Reshaping a nanobody against a Halomonas ankyrin repeat protein

A tryptophan, the bulkiest amino acid, sits on a helix of this target, an ankyrin repeat domain-containing protein from Halomonas sp. FME63. The binder is a nanobody. Every structure and effect on binding described here comes from computer modelling, not from measurement.

Target sequence: MTRSYTATDFFQGPQLAMAEAIERNDMEVLRQGAEHGIDLHARGDRQITLMWFALLQENTDAIRTLVELGVH

Starting nanobody: QVQLQESGGGLVEAGGSLRLSCLGSGLTDSLFMRGWFRQAPGKEREFVASITWSGGSTNYADSVKGRFTISRDNAKNTVYLQMSSLKPEDTAVYYCAGASTSGRAVWGQGTQVTVSS

Predicted starting complex, target first:
Amino acid sequence: MTRSYTATDFFQGPQLAMAEAIERNDMEVLRQGAEHGIDLHARGDRQITLMWFALLQENTDAIRTLVELGVH
Amino acid sequence: QVQLQESGGGLVEAGGSLRLSCLGSGLTDSLFMRGWFRQAPGKEREFVASITWSGGSTNYADSVKGRFTISRDNAKNTVYLQMSSLKPEDTAVYYCAGASTSGRAVWGQGTQVTVSS
């Protein structure tokens, strides 16, 4: 039923790197991005955010990590 | 177990209005945000609107801004999507979704909205 969504469907620039980290479940890249000032609240194409992208991926680790980094 | 259930879908003429509801059950206090997605036949699921549970902060897709309003009633554990000025391109199955602080994603079963011209 549901098509797999990819990071390039929605994001560019620094947010693309964060979304790709979510795809490969690399939470350290997410943490480093936050430490270096990447805006984890930014809206991508179609107004989707990194949190909603993590939800579309059903990635429990990414959702939890984003919460810990202050995205709620 | 946390569950979400949509209701309120149906057939409506273009220009009309519908209100969708998303009722949560179980330990839904852990869902810090909720939102609506939609999927038309043969298309990708797309974001429609979201609301944070605590602060009520909202976000909307550009295609629905000014026509759709998301809101919540914390006492009833329900999120609403008020849809106005409906267009045939709004025809889709509308899904309610939520995210917990533990990282759990929860999806409803969907409710069909059909807008005829």

Numbering is sequential along each chain and follows no antibody scheme. That tryptophan is target W52, with M51, L55, L56, I63 and V67 also on helices and R43, Q47, I48 and H72 on loops. Replacements are always in the binder, and each design is made from the current lead, initially the starting nanobody.

Is binding predicted to rise after A99L in CDR3?

Result: No, it falls. The alanine only grazes target L55 and I63. Leucine offers these nonpolar residues more surface, but the model finds no reliable pose, so contacts cannot explain the loss.

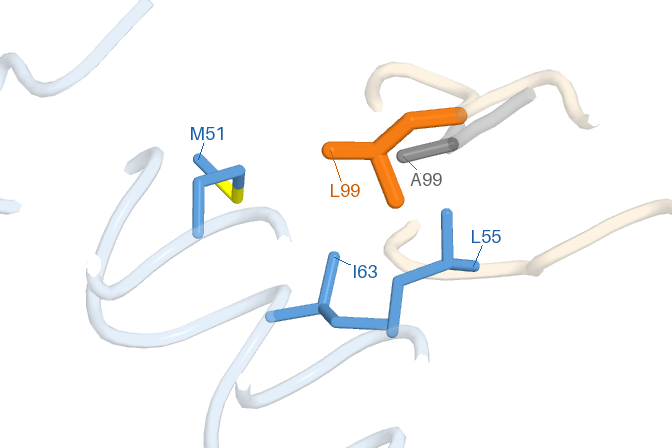
A99L with target M51, L55 and I63, the old side chain in gray, the new in orange and target residues in blue. Dashes in these pictures mark polar contacts in a single prediction; some don't hold up in repeat predictions, and the text doesn't count them.

Is the A105G design, changed in CDR3, expected to bind more tightly than the current lead?

Result: Yes, more tightly. The alanine rests against target L55, whereas glycine only brushes L55 and I63. Binder D62 loses its hydrogen bond to target Q47, but binder K65 no longer lies near the like charge of target R43. Dropping the methyl group may let the loop settle better. A105G is carried forward.

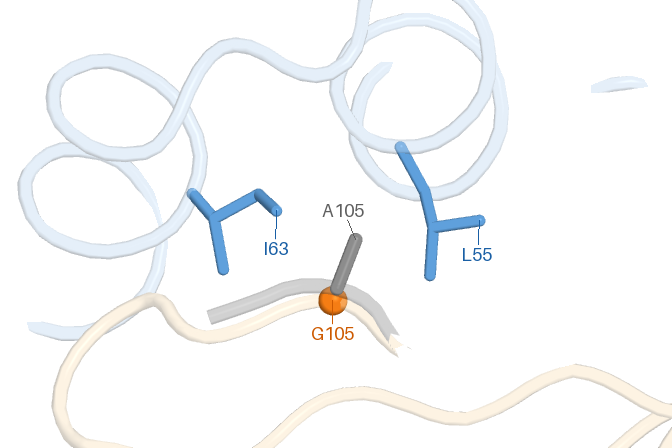
A105G with target L55 and I63.

Does predicted binding drop with M33I/N59Y, in CDR1 and CDR2?

Result: Yes, it drops. The flexible methionine lies against target M51 and W52, and the asparagine hydrogen bonds to target R43. A branched isoleucine or a bulky tyrosine could disturb these contacts, but no dependable pose shows whether either does.

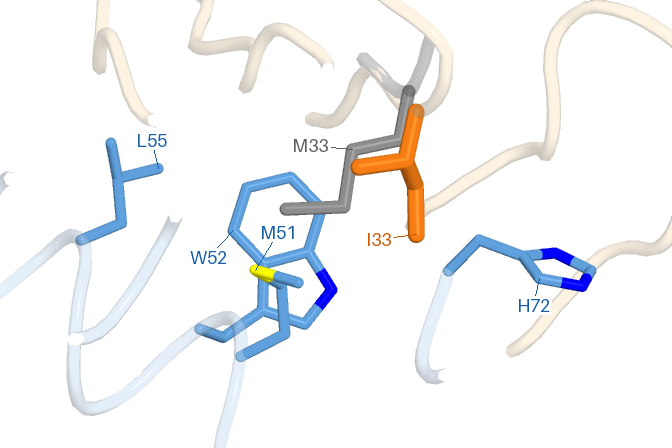
M33I with target M51, W52, L55 and H72.

Is the S50Y/S100F design, changed in CDR2 and CDR3, likely to gain or lose affinity?

Result: It is predicted to lose a great deal. Binder S50 sits against target W52, and binder S100 just reaches target I63. Aromatic rings may crowd these spots, though the new pose is too uncertain to tell.

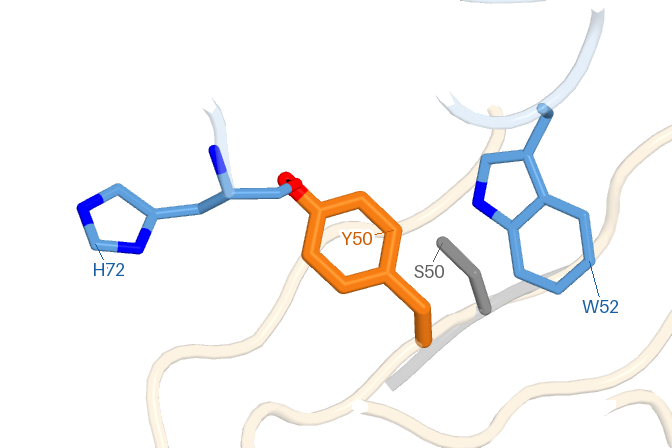
S50Y with target W52 and H72.

What would you anticipate for binding from F32H/A99F, in CDR1 and CDR3?

Result: A predicted decline, with no trustworthy pose. Binder F32 covers target M51, V67 and H72, a largely nonpolar patch that may suit the more polar histidine less well. The ring added at 99, near target L55 and I63, could also contribute.

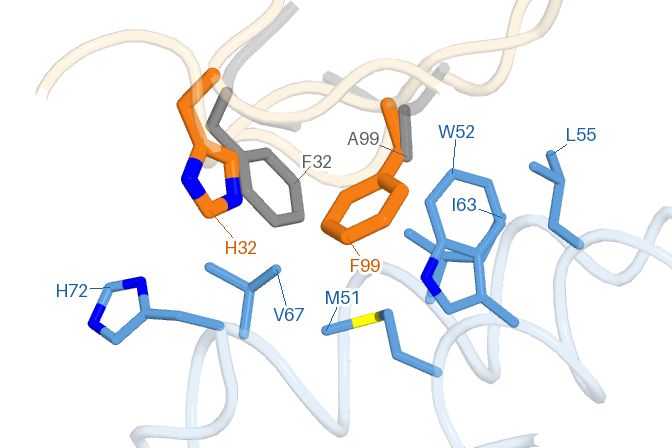
F32H/A99F with target M51, W52, L55, I63, V67 and H72.

Does modelled binding rise after R34S in CDR1?

Result: No, it falls, and the model cannot place the binder with confidence. The arginine hardly meets target W52, so its contacts explain little. A long side chain here may help support the binder's own structure.

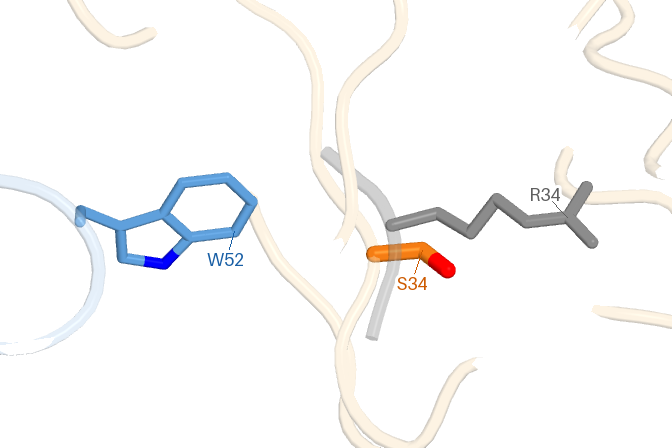
R34S with target W52.

Is the N59T design, changed in CDR2, predicted to bind more tightly than the current lead?

Result: Yes, more tightly. Threonine keeps the hydrogen bond and packing with target R43 and also leans on target Q47. Its hydroxyl and methyl groups seem suited to this polar loop. Elsewhere, binder A99 settles against target L55, while binder T101 eases off target V67. N59T joins the lead.

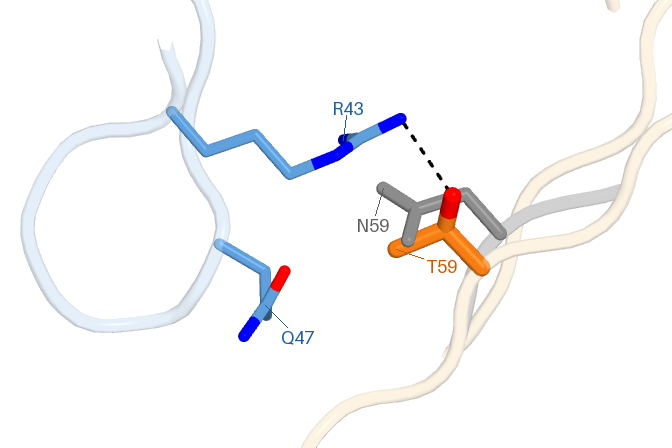
N59T with target R43 and Q47.

Does computed binding drop with S50G/G103R, in CDR2 and CDR3?

Result: Yes, it drops sharply. Glycine at 50 gives up most of the serine's contact with target W52. Position 103, formerly skimming target T60, I63 and R64, gains a backbone hydrogen bond to T60. The pose shifts: binder T101 engages target R64, but binder F37, F47 and T59 lose contacts with target I48, Q47 and R43, respectively. The gains apparently cannot make up for the losses.

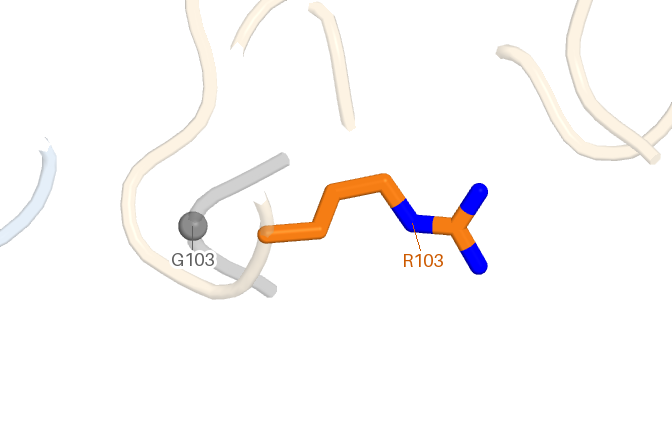
G103R, with the old binder laid onto the new pose and no target residue close enough to draw.

Is the T59Y/T101M design, changed in CDR2 and CDR3, likely to gain or lose affinity?

Result: A large loss is predicted. Methionine at 101 reaches target V67 and H72, where threonine only grazed V67. Tyrosine at 59 still lies against target R43, but without the hydrogen bond or the Q47 contact, and binder F47 leaves target W52. The weakened hold on the polar loop is a plausible cause, though neither replacement is tested alone.

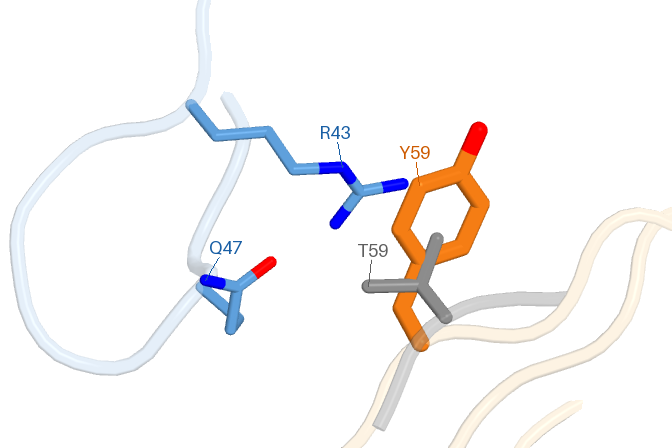
T59Y with target R43 and Q47.

What would you expect for binding from M33E/A99L, in CDR1 and CDR3?

Result: A predicted improvement. Leucine at 99 spans target M51, W52 and L55, where alanine packed only against L55. Glutamate at 33 stays on W52 but gives up M51, and binder F47 comes off W52. Since A99L alone fared worse in the starting nanobody, it seems to depend on its surroundings, perhaps on room vacated by the methionine or on the earlier replacements. Both changes are kept.

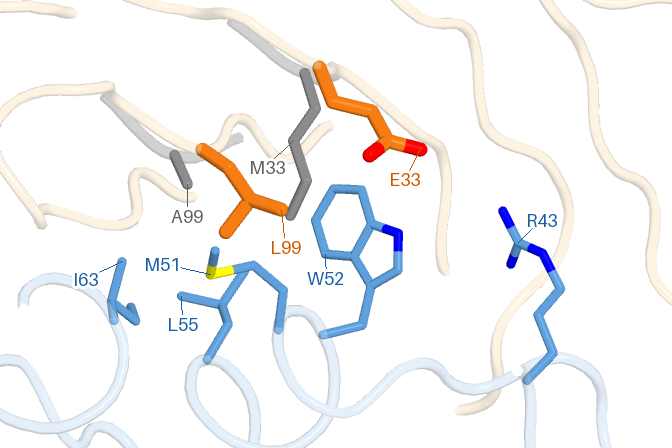
M33E/A99L with target R43, M51, W52, L55 and I63.

Is binding predicted to rise after R34M/T52I/W53I, in CDR1 and CDR2?

Result: Yes, it rises. Methionine at 34 only brushes target W52, as arginine did, and binder positions 52 and 53 have no stable target contact before or after. However, binder E33 now forms a salt bridge with target R43 and a hydrogen bond to target W52, and binder T101 meets target H72. The benefit looks indirect and cannot be assigned to one replacement. All three enter the lead.

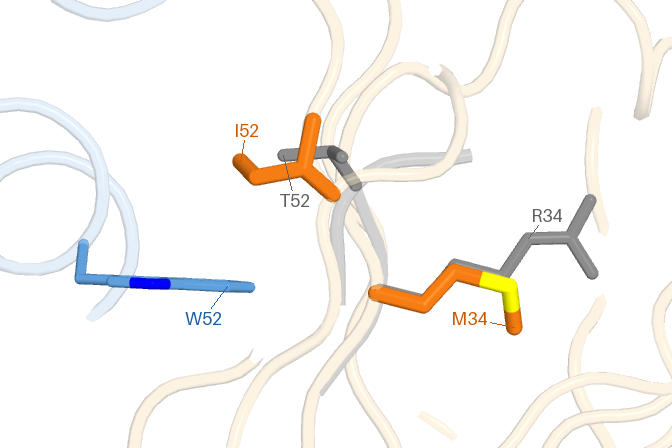
R34M and T52I with target W52.

Is the G35T design, changed in CDR1, expected to bind more tightly than the current lead?

Result: No, far less tightly, and without a reliable pose. The glycine lies at the edge of contact with target W52. Having no side chain, it probably leaves room for the tryptophan ring that threonine would fill.

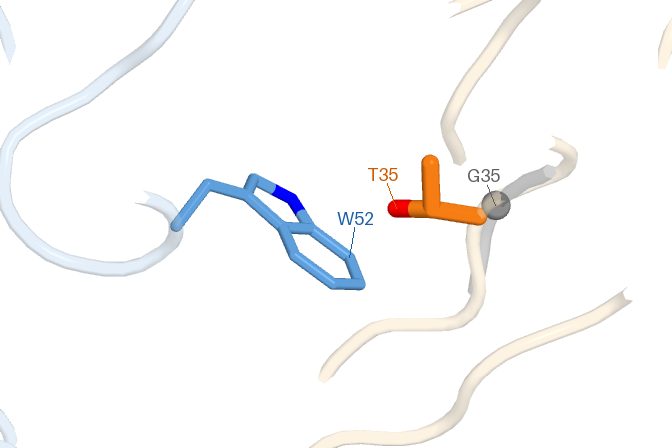
G35T with target W52.

Does predicted binding drop with L99A/G103S/G105V, all in CDR3?

Result: Yes, it drops steeply, and no convincing pose emerges. Alanine removes the side chain that spans target M51, W52 and L55, while serine and valine add bulk where glycines skim target I63 and its neighbours. Lost packing and crowding are both possible.

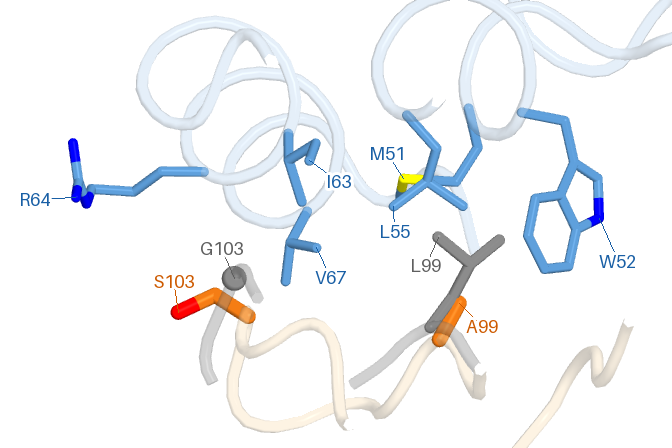
L99A and G103S with target M51, W52, L55, I63, R64 and V67.

Is the G55S design, changed in CDR2, likely to gain or lose affinity?

Result: Likely neither; predicted affinity holds. Neither glycine nor serine makes lasting contact with the target. Binder R45 and W107 pick up target M1, and binder T101 leaves target H72, to little net effect. The lead keeps its glycine.

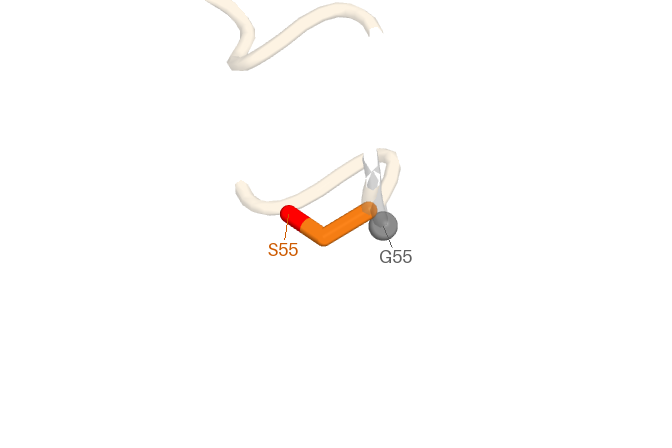
G55S, with no target residue close enough to draw.

What would you anticipate for binding from L99F in CDR3?

Result: Essentially no predicted change. Phenylalanine covers target M51, W52 and L55 as leucine does and extends to I63, while binder F32 gains target V67. Losing the salt bridge from binder E33 and the contact of binder T101 with target H72 may cancel this out. Leucine stays.

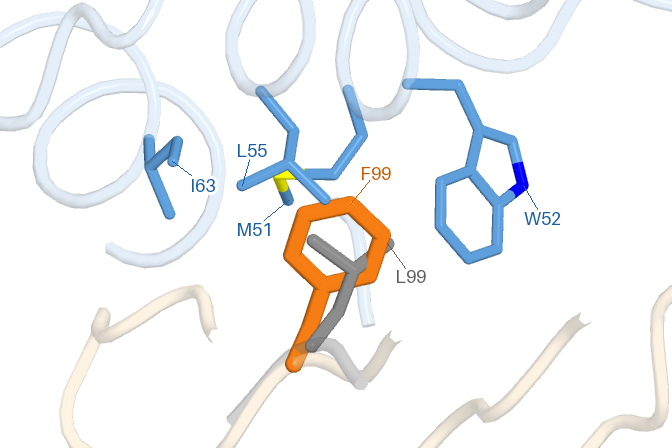
L99F with target M51, W52, L55 and I63.

Does modelled binding rise after T59N/L99I/G105A, in CDR2 and CDR3?

Result: No, it falls a long way. Asparagine at 59 hydrogen bonds to the backbone of target Q47 instead of to R43. Isoleucine at 99, branched nearer the backbone than leucine, loses target L55, and alanine at 105 adds no real contact. The salt bridge from binder E33 also goes. Two of these replacements undo earlier gains, so the cost may be shared.

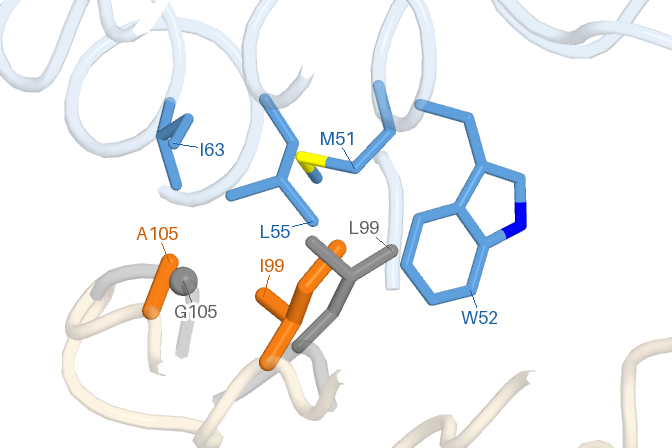
L99I and G105A with target M51, W52, L55 and I63.

Is the G35A/G105I design, changed in CDR1 and CDR3, predicted to bind more tightly than the current lead?

Result: No, much less tightly. One glycine borders target W52, the other target L55 and I63. The new pose is unreliable, but crowding would agree with the other designs that enlarge these positions.

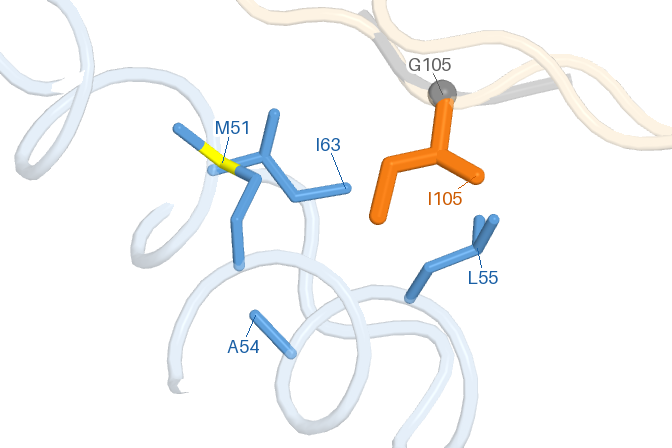
G105I with target M51, A54, L55 and I63, the variant laid onto the earlier design's pose.

Does computed binding drop with E33M/V106L, in CDR1 and CDR3?

Result: Yes, it drops heavily. Methionine still rests on target W52 but loses glutamate's hydrogen bond to it and the salt bridge to target R43. Leucine at 106 only grazes target L55, as valine did. Binder F32, F47 and L99 gain nonpolar contacts, which apparently do not compensate. This points to position 33, without clearing V106L.

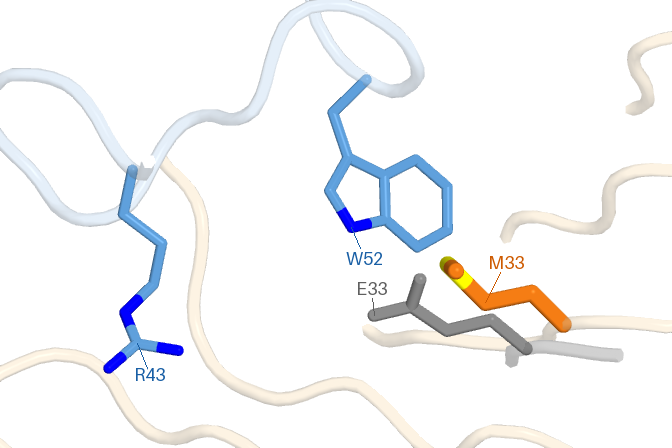
E33M with target R43 and W52.

Is the E33D/G35A/G98N design, changed in CDR1 and CDR3, likely to gain or lose affinity?

Result: It is predicted to lose a lot, and its pose is unresolved. Aspartate keeps the charge but may be too short to link target R43 and W52. The other replacements add side chains where glycines lie near target W52 and L55, so any of the three could matter.

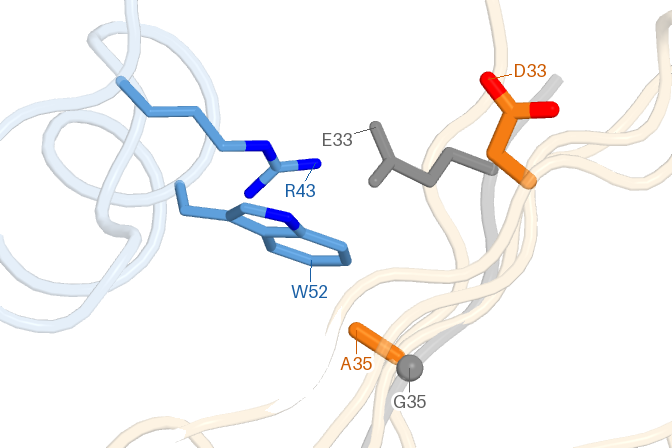
E33D/G35A with target R43 and W52, the variant laid onto the earlier design's pose.

The best design overall carries M33E/R34M/T52I/W53I/N59T/A99L/A105G. It is predicted to bind far better than the starting nanobody, with a confidently modelled interface.

Final nanobody: QVQLQESGGGLVEAGGSLRLSCLGSGLTDSLFEMGWFRQAPGKEREFVASIIISGGSTTYADSVKGRFTISRDNAKNTVYLQMSSLKPEDTAVYYCAGLSTSGRGVWGQGTQVTVSS

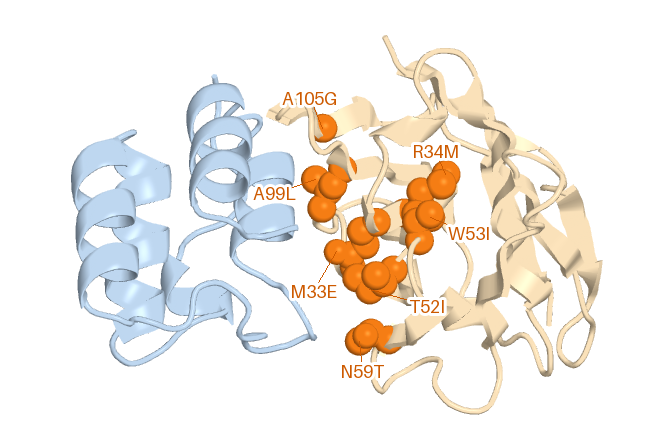
The whole final complex, with the target in pale blue, the binder in pale orange and side chains that differ from the start as orange spheres.

What does this target want from a binder? The predictions favor nonpolar cover for its helices, centred on W52. Leucine or phenylalanine at binder 99 spans target M51, W52 and L55 once the surrounding replacements are in place. Binder F32 covers target M51 and H72, and binder S50 and A97 sit against W52. Framework residues F37, F47 and W107 extend the cover to target Q47, I48 and L56, while binder E44 and R45 hold target Y5, though none of these five is varied.

At the polar edge, the predictions favor glutamate at binder 33, linking target R43 and W52, and threonine at 59, hydrogen bonding to R43. They also favor glycine at 35 and 105. They argue against bulk at those glycines, against serine at 34 and, less certainly because other replacements come along, against tyrosine at 50 or 59. Extra packing is best avoided when it costs the polar links to target R43.